A nanobody against 5-formyltetrahydrofolate cyclo-ligase

The starting design is a 115-residue nanobody that lies across a helical face of 5-formyltetrahydrofolate cyclo-ligase from Nitrososphaera, touching it with all three CDR loops and part of the framework. All structures and binding effects here are predictions, not experimental findings.

Target: MARRDALAPLDIEQQSVLVQESVAQSKEFEQAQVIGAYYPKGSEVRTALLIGIAKDQGKKVALPRTEGSDMRFYEYEPADKLVQGNFGIMEPAPKRLVQHIDLVLVPGVAFDRKGCRIGYGKGYYDRFISEGRSSFSMGLAYSIQIVNEGLPSGRLDRKLDALATENGIMYF

Starting design: QVQLQESGGGLVQAGGSLRLSCAVSGITVSDYFMYWYRQAPGKQRELVAIITSKGFTMYADSAKGRFTISRDNTKNTVYLQMDNLKPEDTAVYYCNARKYLLSYWGQGTQVTVSS

Structure prediction before any mutation:
């Protein structure tokens, strides 16, 4: 079960603000010029505040698009029209490819205290991170998504560099 | 000592307007993320609006297009302009200042919207 789905809609918004505030105040966000964000699905931690702050500070924001087995990031402006892609995830039009992400924000279903995560499905973020296409990977989660027993990991899995929750940022 | 004091609440007819103020002492509002929250009887406190330290604003869906958050740095005060008020906007409205782990709340001001 995705523990984040137990949150009421109001708790999602309130805790998402705290998660995003923690990221916005981090050195990694401050120093990043290119942010790889995501458009949240369901109860995922919201990203609109971070995207707005990034754009206000003159940073480039990119959103992912799935293309076969690959995931690529394309520049996003808040007025851009998004389209529904794989797994009901909203995606940008493939107009301006972004090759390198300074800080990639990573969603997930569950996380552990060692930087492992369980994602929505097909290993797109694990592959993206393992290919060195980002300088720093930060998971966005509610604290209820953290499991203490450790998560299984395979040869192709990549650990996150940090995890932001409503309680602050955990670095790995 | 940090104090946040809300004012400007009251009784208003549906469709009317109110402007809430949050006068702040002990901190500089432009160094903080400033928030308006509201809480109706028997309901959870909910976010209404945010203004960041650099002036970016964001609104809950229920407030978009009707409410405007702003701040006056010379008066160290944050405002919430509320237009086209509806009975469901009836609540106690709270000002909140946050920076890192610091969080300060006001006492709240009552807004009552009559049908």
């Amino acid at each position: 079960m995705a523990r984040r789905d137990a949150l009421a809609p109001l708790d999602i918004e309130q805790q998402s603000v705290l998660v995003q505030e923690s990221v916005a105040q981090s050195k990694e966000f401050e120093q990043a010029q290119v942010i790889g964000a995501y458009y949240p699905k369901g109860s995922e931690v919201r990203t609109a505040l971070l995207i707005g702050i990034a754009k206000d500070q003159g940073k480039k924001v990119a959103l992912p698009r799935t293309e076969g087995s690959d995931m690529r990031f394309y520049e996003y402006e808040p007025a851009d029209k998004l389209v529904q892609g794989n797994f009901g995830i909203m995606e940008p039009a493939p107009k301006r490819l972004v090759q390198h992400i300074d800080l990639v924000l990573v969603p997930g279903v569950a996380f552990d205290r060692k930087g492992c995560r369980i994602g929505y499905g097909k290993g797109y973020y694990d592959r993206f991170i393992s290919e060195g296409r980002s300088s720093f990977s930060m998971g966005l989660a509610y604290s209820i998504q953290i499991v203490n027993e450790g998560l299984p990991s395979g040869r192709l899995d990549r650990k996150l560099d940090a995890l932001a929750t409503e309680n602050g940022i955990m670095y790995f | 000592q940090v104090q946040l004091q809300e004012s400007g609440g009251g009784l208003v007819q549906a469709g009317g307007s109110l402007r809430l103020s949050c006068a702040v002492s002990g901190i500089t509002v432009s160094d903080y993320f400033m928030y308006w929250y509201r809480q109706a009887p028997g309901k959870q406190r909910e976010l209404v609006a945010i203004i960041t330290s650099k002036g970016f604003t964001m609104y809950a869906d229920s407030a978009k297009g009707r409410f405007t958050i702003s701040r006056d740095n010379t008066k160290n005060t944050v405002y919430l302009q509320m237009d086209n008020l509806k009975p469901e906007d009836t609540a106690v409205y709270y000002c909140n200042a946050r920076k890192y782990l610091l969080s300060y709340w006001g006492q709240g001001t009552q807004v009552t919207v009559s049908s």

Numbering is sequential along each chain and follows no antibody scheme. The binder's Y35, L47 and I50 gather around target V17, while its F33, T52, F56 and M58 cover a mostly nonpolar patch around target L49 and I53. In CDR3, R98 forms a salt bridge with target E21, and the backbone of Y100 hydrogen-bonds to target Q25. Each design is made from, and compared with, the best one so far, called the baseline.

The first substitution, M58E, replaces a CDR2 methionine that rests on target A48 and L49. In this variant, the binder's predicted hold on the target is far weaker. No reliable pose emerges, plausibly because a carboxylate is costly to bury against nonpolar side chains.

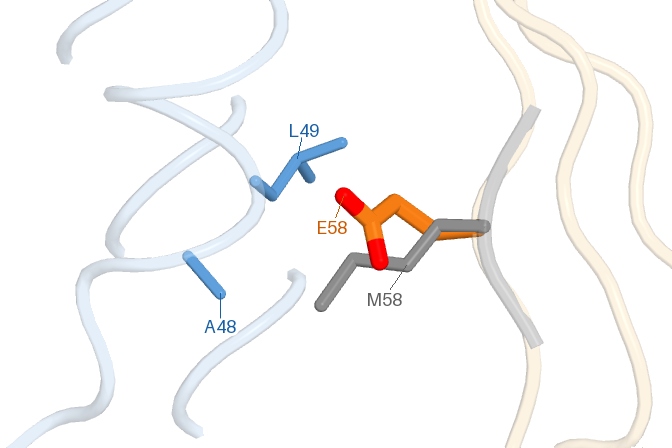
M58E laid onto the earlier pose, with the old side chain gray, the new one orange and target A48 and L49 blue. These views use one predicted model apiece and draw its polar contacts as dashes; the text follows the consensus of the predictions, so the two can differ.

I50W puts tryptophan where a CDR2 isoleucine touches target V17. Its computed effect on binding is strongly negative. The binder can no longer be placed with confidence, which suggests that the large indole does not fit here.

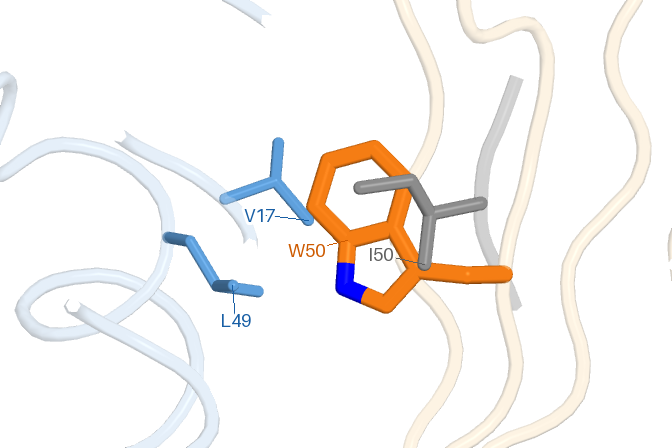
I50W beside target V17 and L49.

K54G removes a CDR2 side chain that only grazes target D56 and Q57. If it is made, binding is predicted to be far better, and this design becomes the baseline. G54 makes no lasting target contact, so contacts do not explain the gain. Glycine may allow the loop a more comfortable backbone shape.

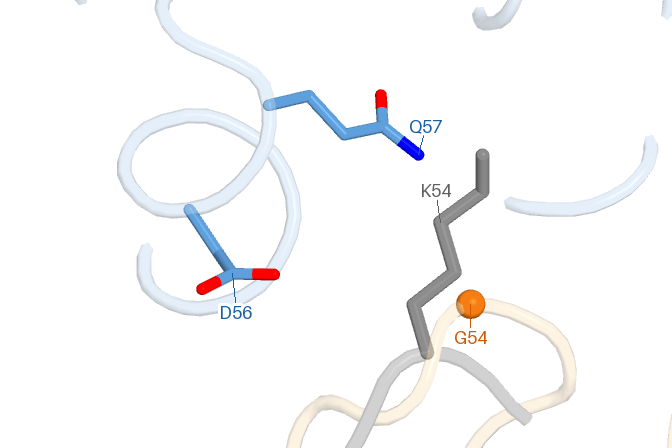
K54G near target D56 and Q57.

F33K/F56R/Y100L replaces an aromatic residue in each loop. In the baseline, F33 touches target E21, A24, Q25 and I53, F56 covers target L49, G52, I53 and D56, and Y100 meets target Q25. Predicted affinity afterwards stands far below the baseline's. The binder takes a different pose, with K33 forming a salt bridge to target E13, L100 touching target Y39 and R56 finding no steady partner. Losing the rings probably removes packing that held the original arrangement.

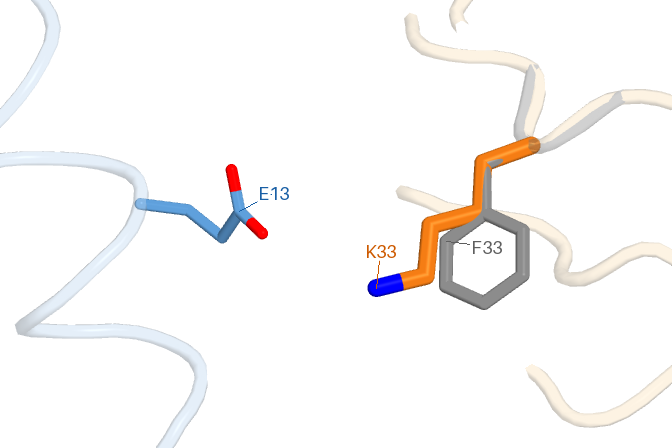
F33K and target E13, with the old binder laid onto the variant's pose.

F33N/Y35E/Y100W changes two of those rings along with CDR1's Y35, which touches target V17 and hydrogen-bonds to target E21. With these in place, the binder is predicted to fall far short of the baseline. It has no dependable pose. Lost packing at position 33 is one possible cause, but the three effects cannot be separated.

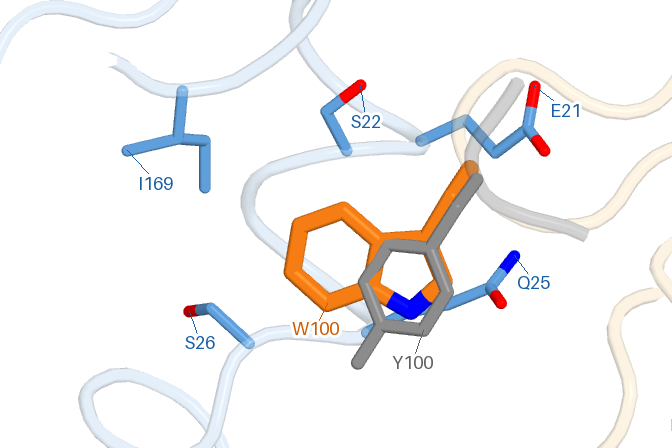
Y100W laid onto the earlier pose, near target S22, Q25 and I169.

I50V trims one carbon from the isoleucine, which in this baseline touches both target V17 and L49. The variant's modelled hold on the target is much weaker, and its placement is uncertain. Since a larger and a smaller side chain both fare badly, the position seems to need a close match of shape.

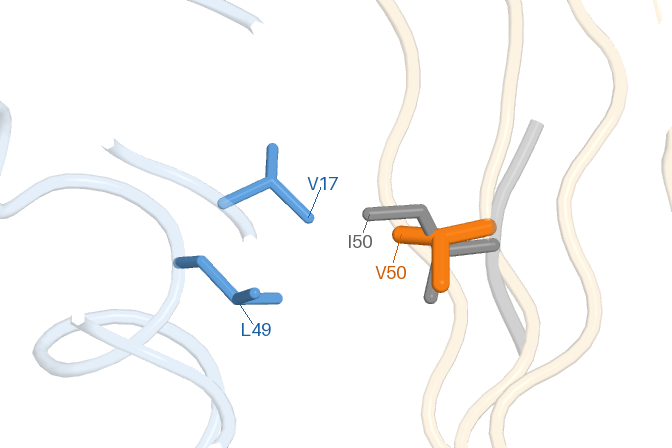
I50V beside target V17 and L49.

M58L offers target A48 and L49 another nonpolar side chain in place of methionine. The predicted effect on binding is strongly negative, with no convincing pose. Charge therefore cannot be the whole story at position 58. Methionine's flexible, unbranched chain may fit where leucine's fork cannot.

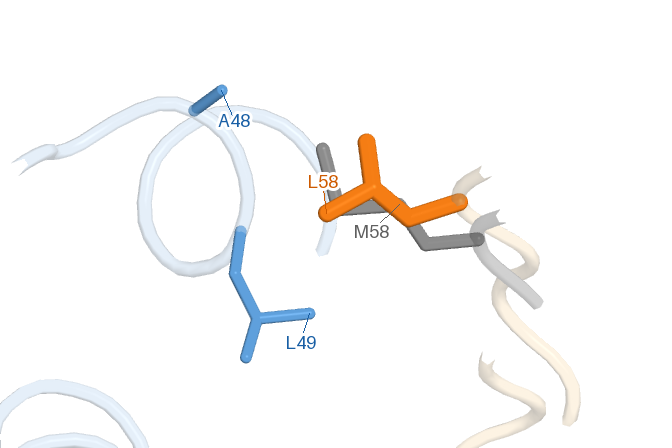
M58L beside target A48 and L49.

F33Q/R98N/Y100Q puts amides in place of the two rings that meet target Q25 and the arginine that lies on target L18 and pairs with E21. If these substitutions are made, binding is expected to be far poorer. The binder finds no clear pose. The amides presumably replace neither the broad packing nor the charge, though no single substitution can be blamed.

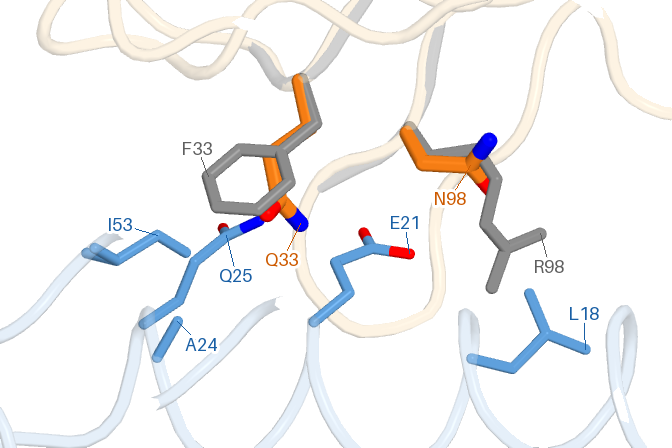
F33Q and R98N laid onto the earlier pose, with target L18, E21, Q25 and I53.

R98H changes only the arginine, with its contact to target L18 and its salt bridge to E21. Computed affinity stands below the baseline's. H98 still touches and hydrogen-bonds to target E21, but the salt bridge and the L18 contact are gone. Shorter and mostly uncharged, histidine seems to do only part of arginine's job.

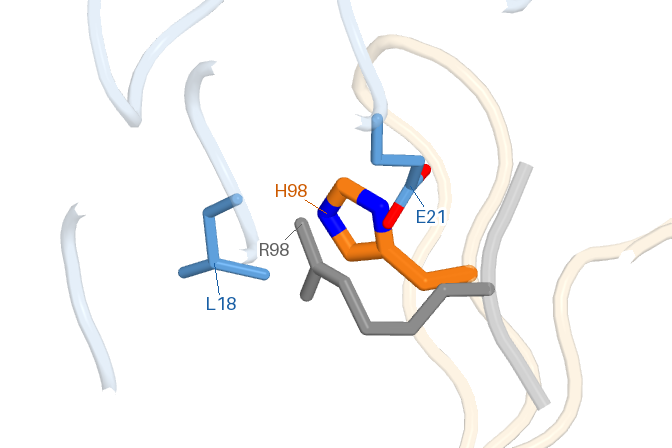
R98H with target L18 and E21.

Y35D puts a short acid in place of the tyrosine that touches target V17 and hydrogen-bonds to E21. With it in place, the binder is predicted to outbind the baseline, and the substitution is carried forward. The contacts do not account for this: D35 sits near the like charge of target E21, and binder I50 loses touch with target V17.

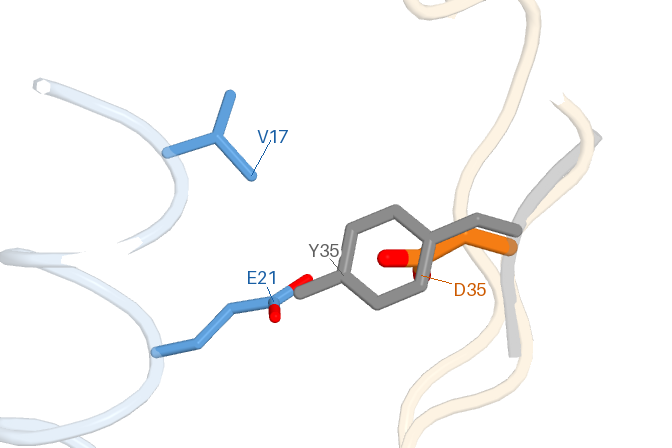
Y35D with target V17 and E21.

D35E/T52A/F56Y lengthens the acid near target E21, shrinks a CDR2 threonine resting on target I53, and adds a hydroxyl to the ring over target L49, G52, I53 and D56. In this variant the predicted hold is stronger, so it becomes the baseline. All three positions keep their partners. Elsewhere, binder I50 regains target V17 and binder L101 reaches target N167, while F33 loses target A24. A small resettling of the interface may explain the gain, which belongs to the set as a whole.

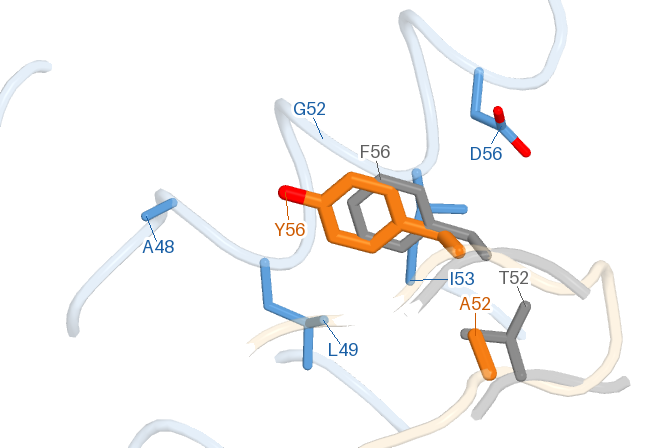
F56Y and T52A with target L49, G52, I53 and D56.

Y56F takes the hydroxyl off that same ring. Its computed effect is about neutral, and the baseline keeps Y56. Phenylalanine covers the same target residues, so the ring appears to do the work. The preceding gain more likely comes from D35E, T52A or both.

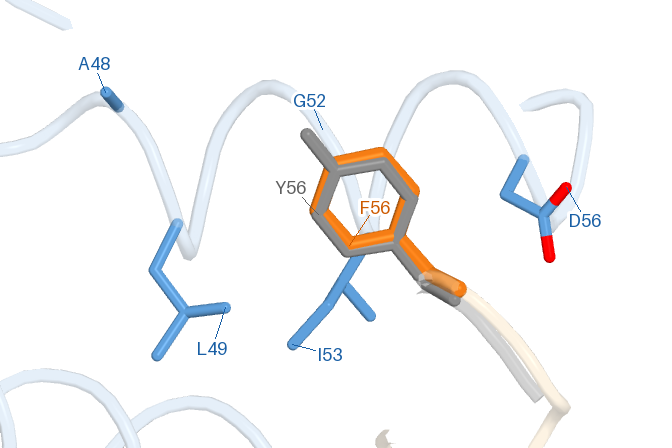
Y56F with target L49, G52, I53 and D56.

I50H brings a polar ring to where isoleucine meets target V17 and L49. If it is made, binding is expected to be far poorer. No trustworthy pose results, consistent with a snug nonpolar site that suits isoleucine's shape.

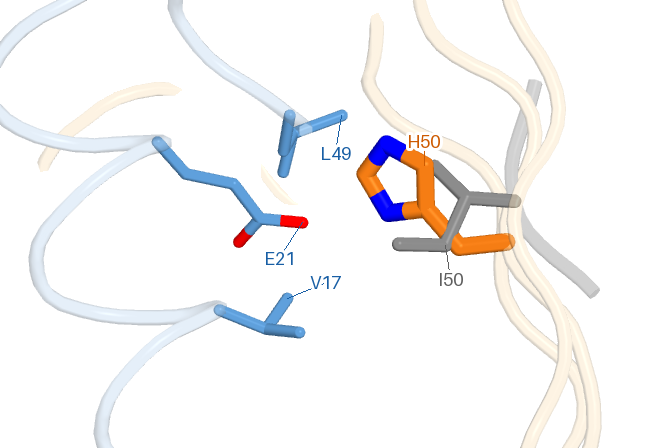
I50H with target V17, E21 and L49.

E35A/A52Y/R98L removes the acid near target E21, enlarges the alanine on target I53, and replaces the arginine that engages target L18 and E21. Predicted affinity stands far below the baseline's, and the pose is unresolved. The lost salt bridge and crowding at position 52 are both plausible causes, but this design isolates neither.

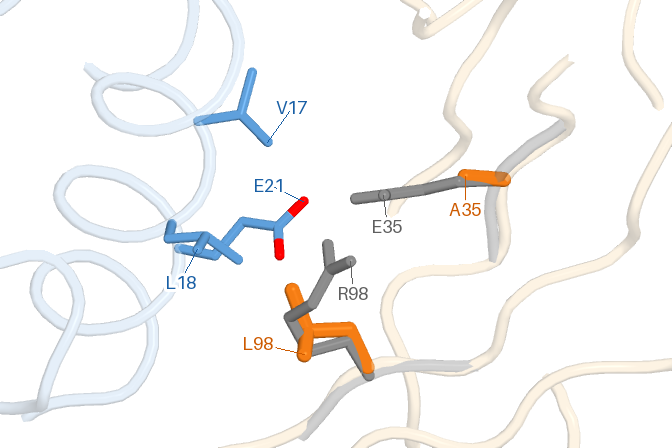
R98L and E35A laid onto the earlier pose, with target V17, L18 and E21.

Y100K replaces a CDR3 tyrosine that now touches target S22 and I169, hydrogen-bonds to the backbone of I169, and uses its own backbone to bond to target Q25. With lysine in place, the binder is predicted to roughly match the baseline, which keeps Y100. K100 loses the S22 and I169 contacts but lies against Q25 and retains the backbone bond, so the ring seems dispensable.

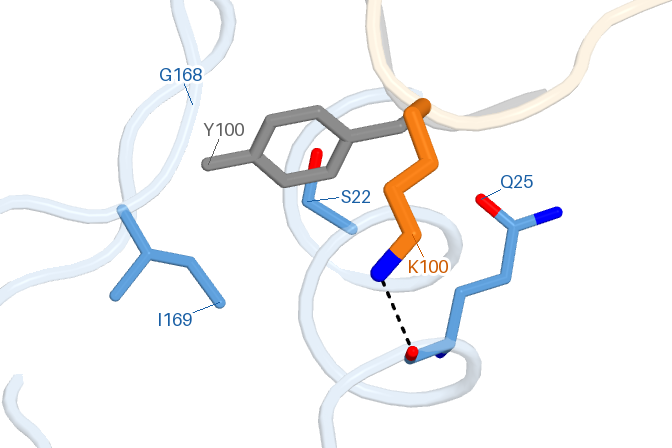
Y100K with target S22, Q25 and I169.

The best design overall carries Y35E/T52A/K54G/F56Y. It is predicted to bind far better than the start, with a confidently modelled interface.

Final design: QVQLQESGGGLVQAGGSLRLSCAVSGITVSDYFMEWYRQAPGKQRELVAIIASGGYTMYADSAKGRFTISRDNTKNTVYLQMDNLKPEDTAVYYCNARKYLLSYWGQGTQVTVSS

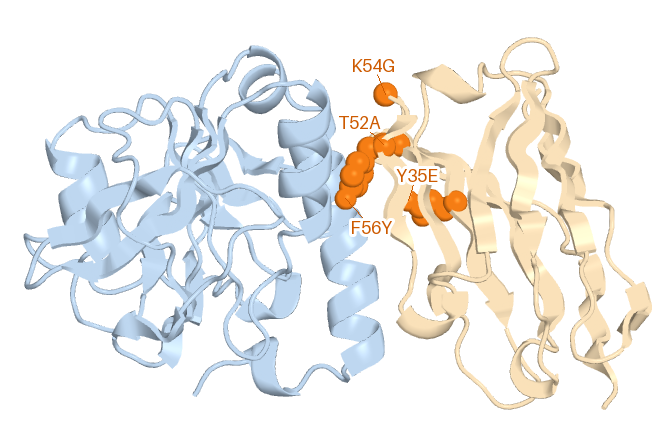
The final complex, with the target pale blue, the binder pale orange and the side chains that differ from the start as orange spheres.

Against this target, the predictions favor closely fitted nonpolar side chains over V17, L49 and I53. On the binder, that means isoleucine at 50 and methionine at 58, where even conservative replacements are very costly. Position 56 accepts phenylalanine or tyrosine, and alanine suffices at 52. F33 looks worth keeping, although it is only ever changed alongside other residues. Arginine is favored at 98, where it can both lie on target L18 and pair with E21.

The predictions also favor glycine at binder position 54 and an acid at 35, for reasons the contacts leave open. Position 100 takes tyrosine or lysine, both of which preserve the backbone bond to target Q25. Framework residues 44 to 47 meet target L10 and Q14, but their preferences are untested. The changes to avoid are a different size or polarity at 50, charge or branching at 58, loss of the arginine at 98, and removal of several aromatic rings at once.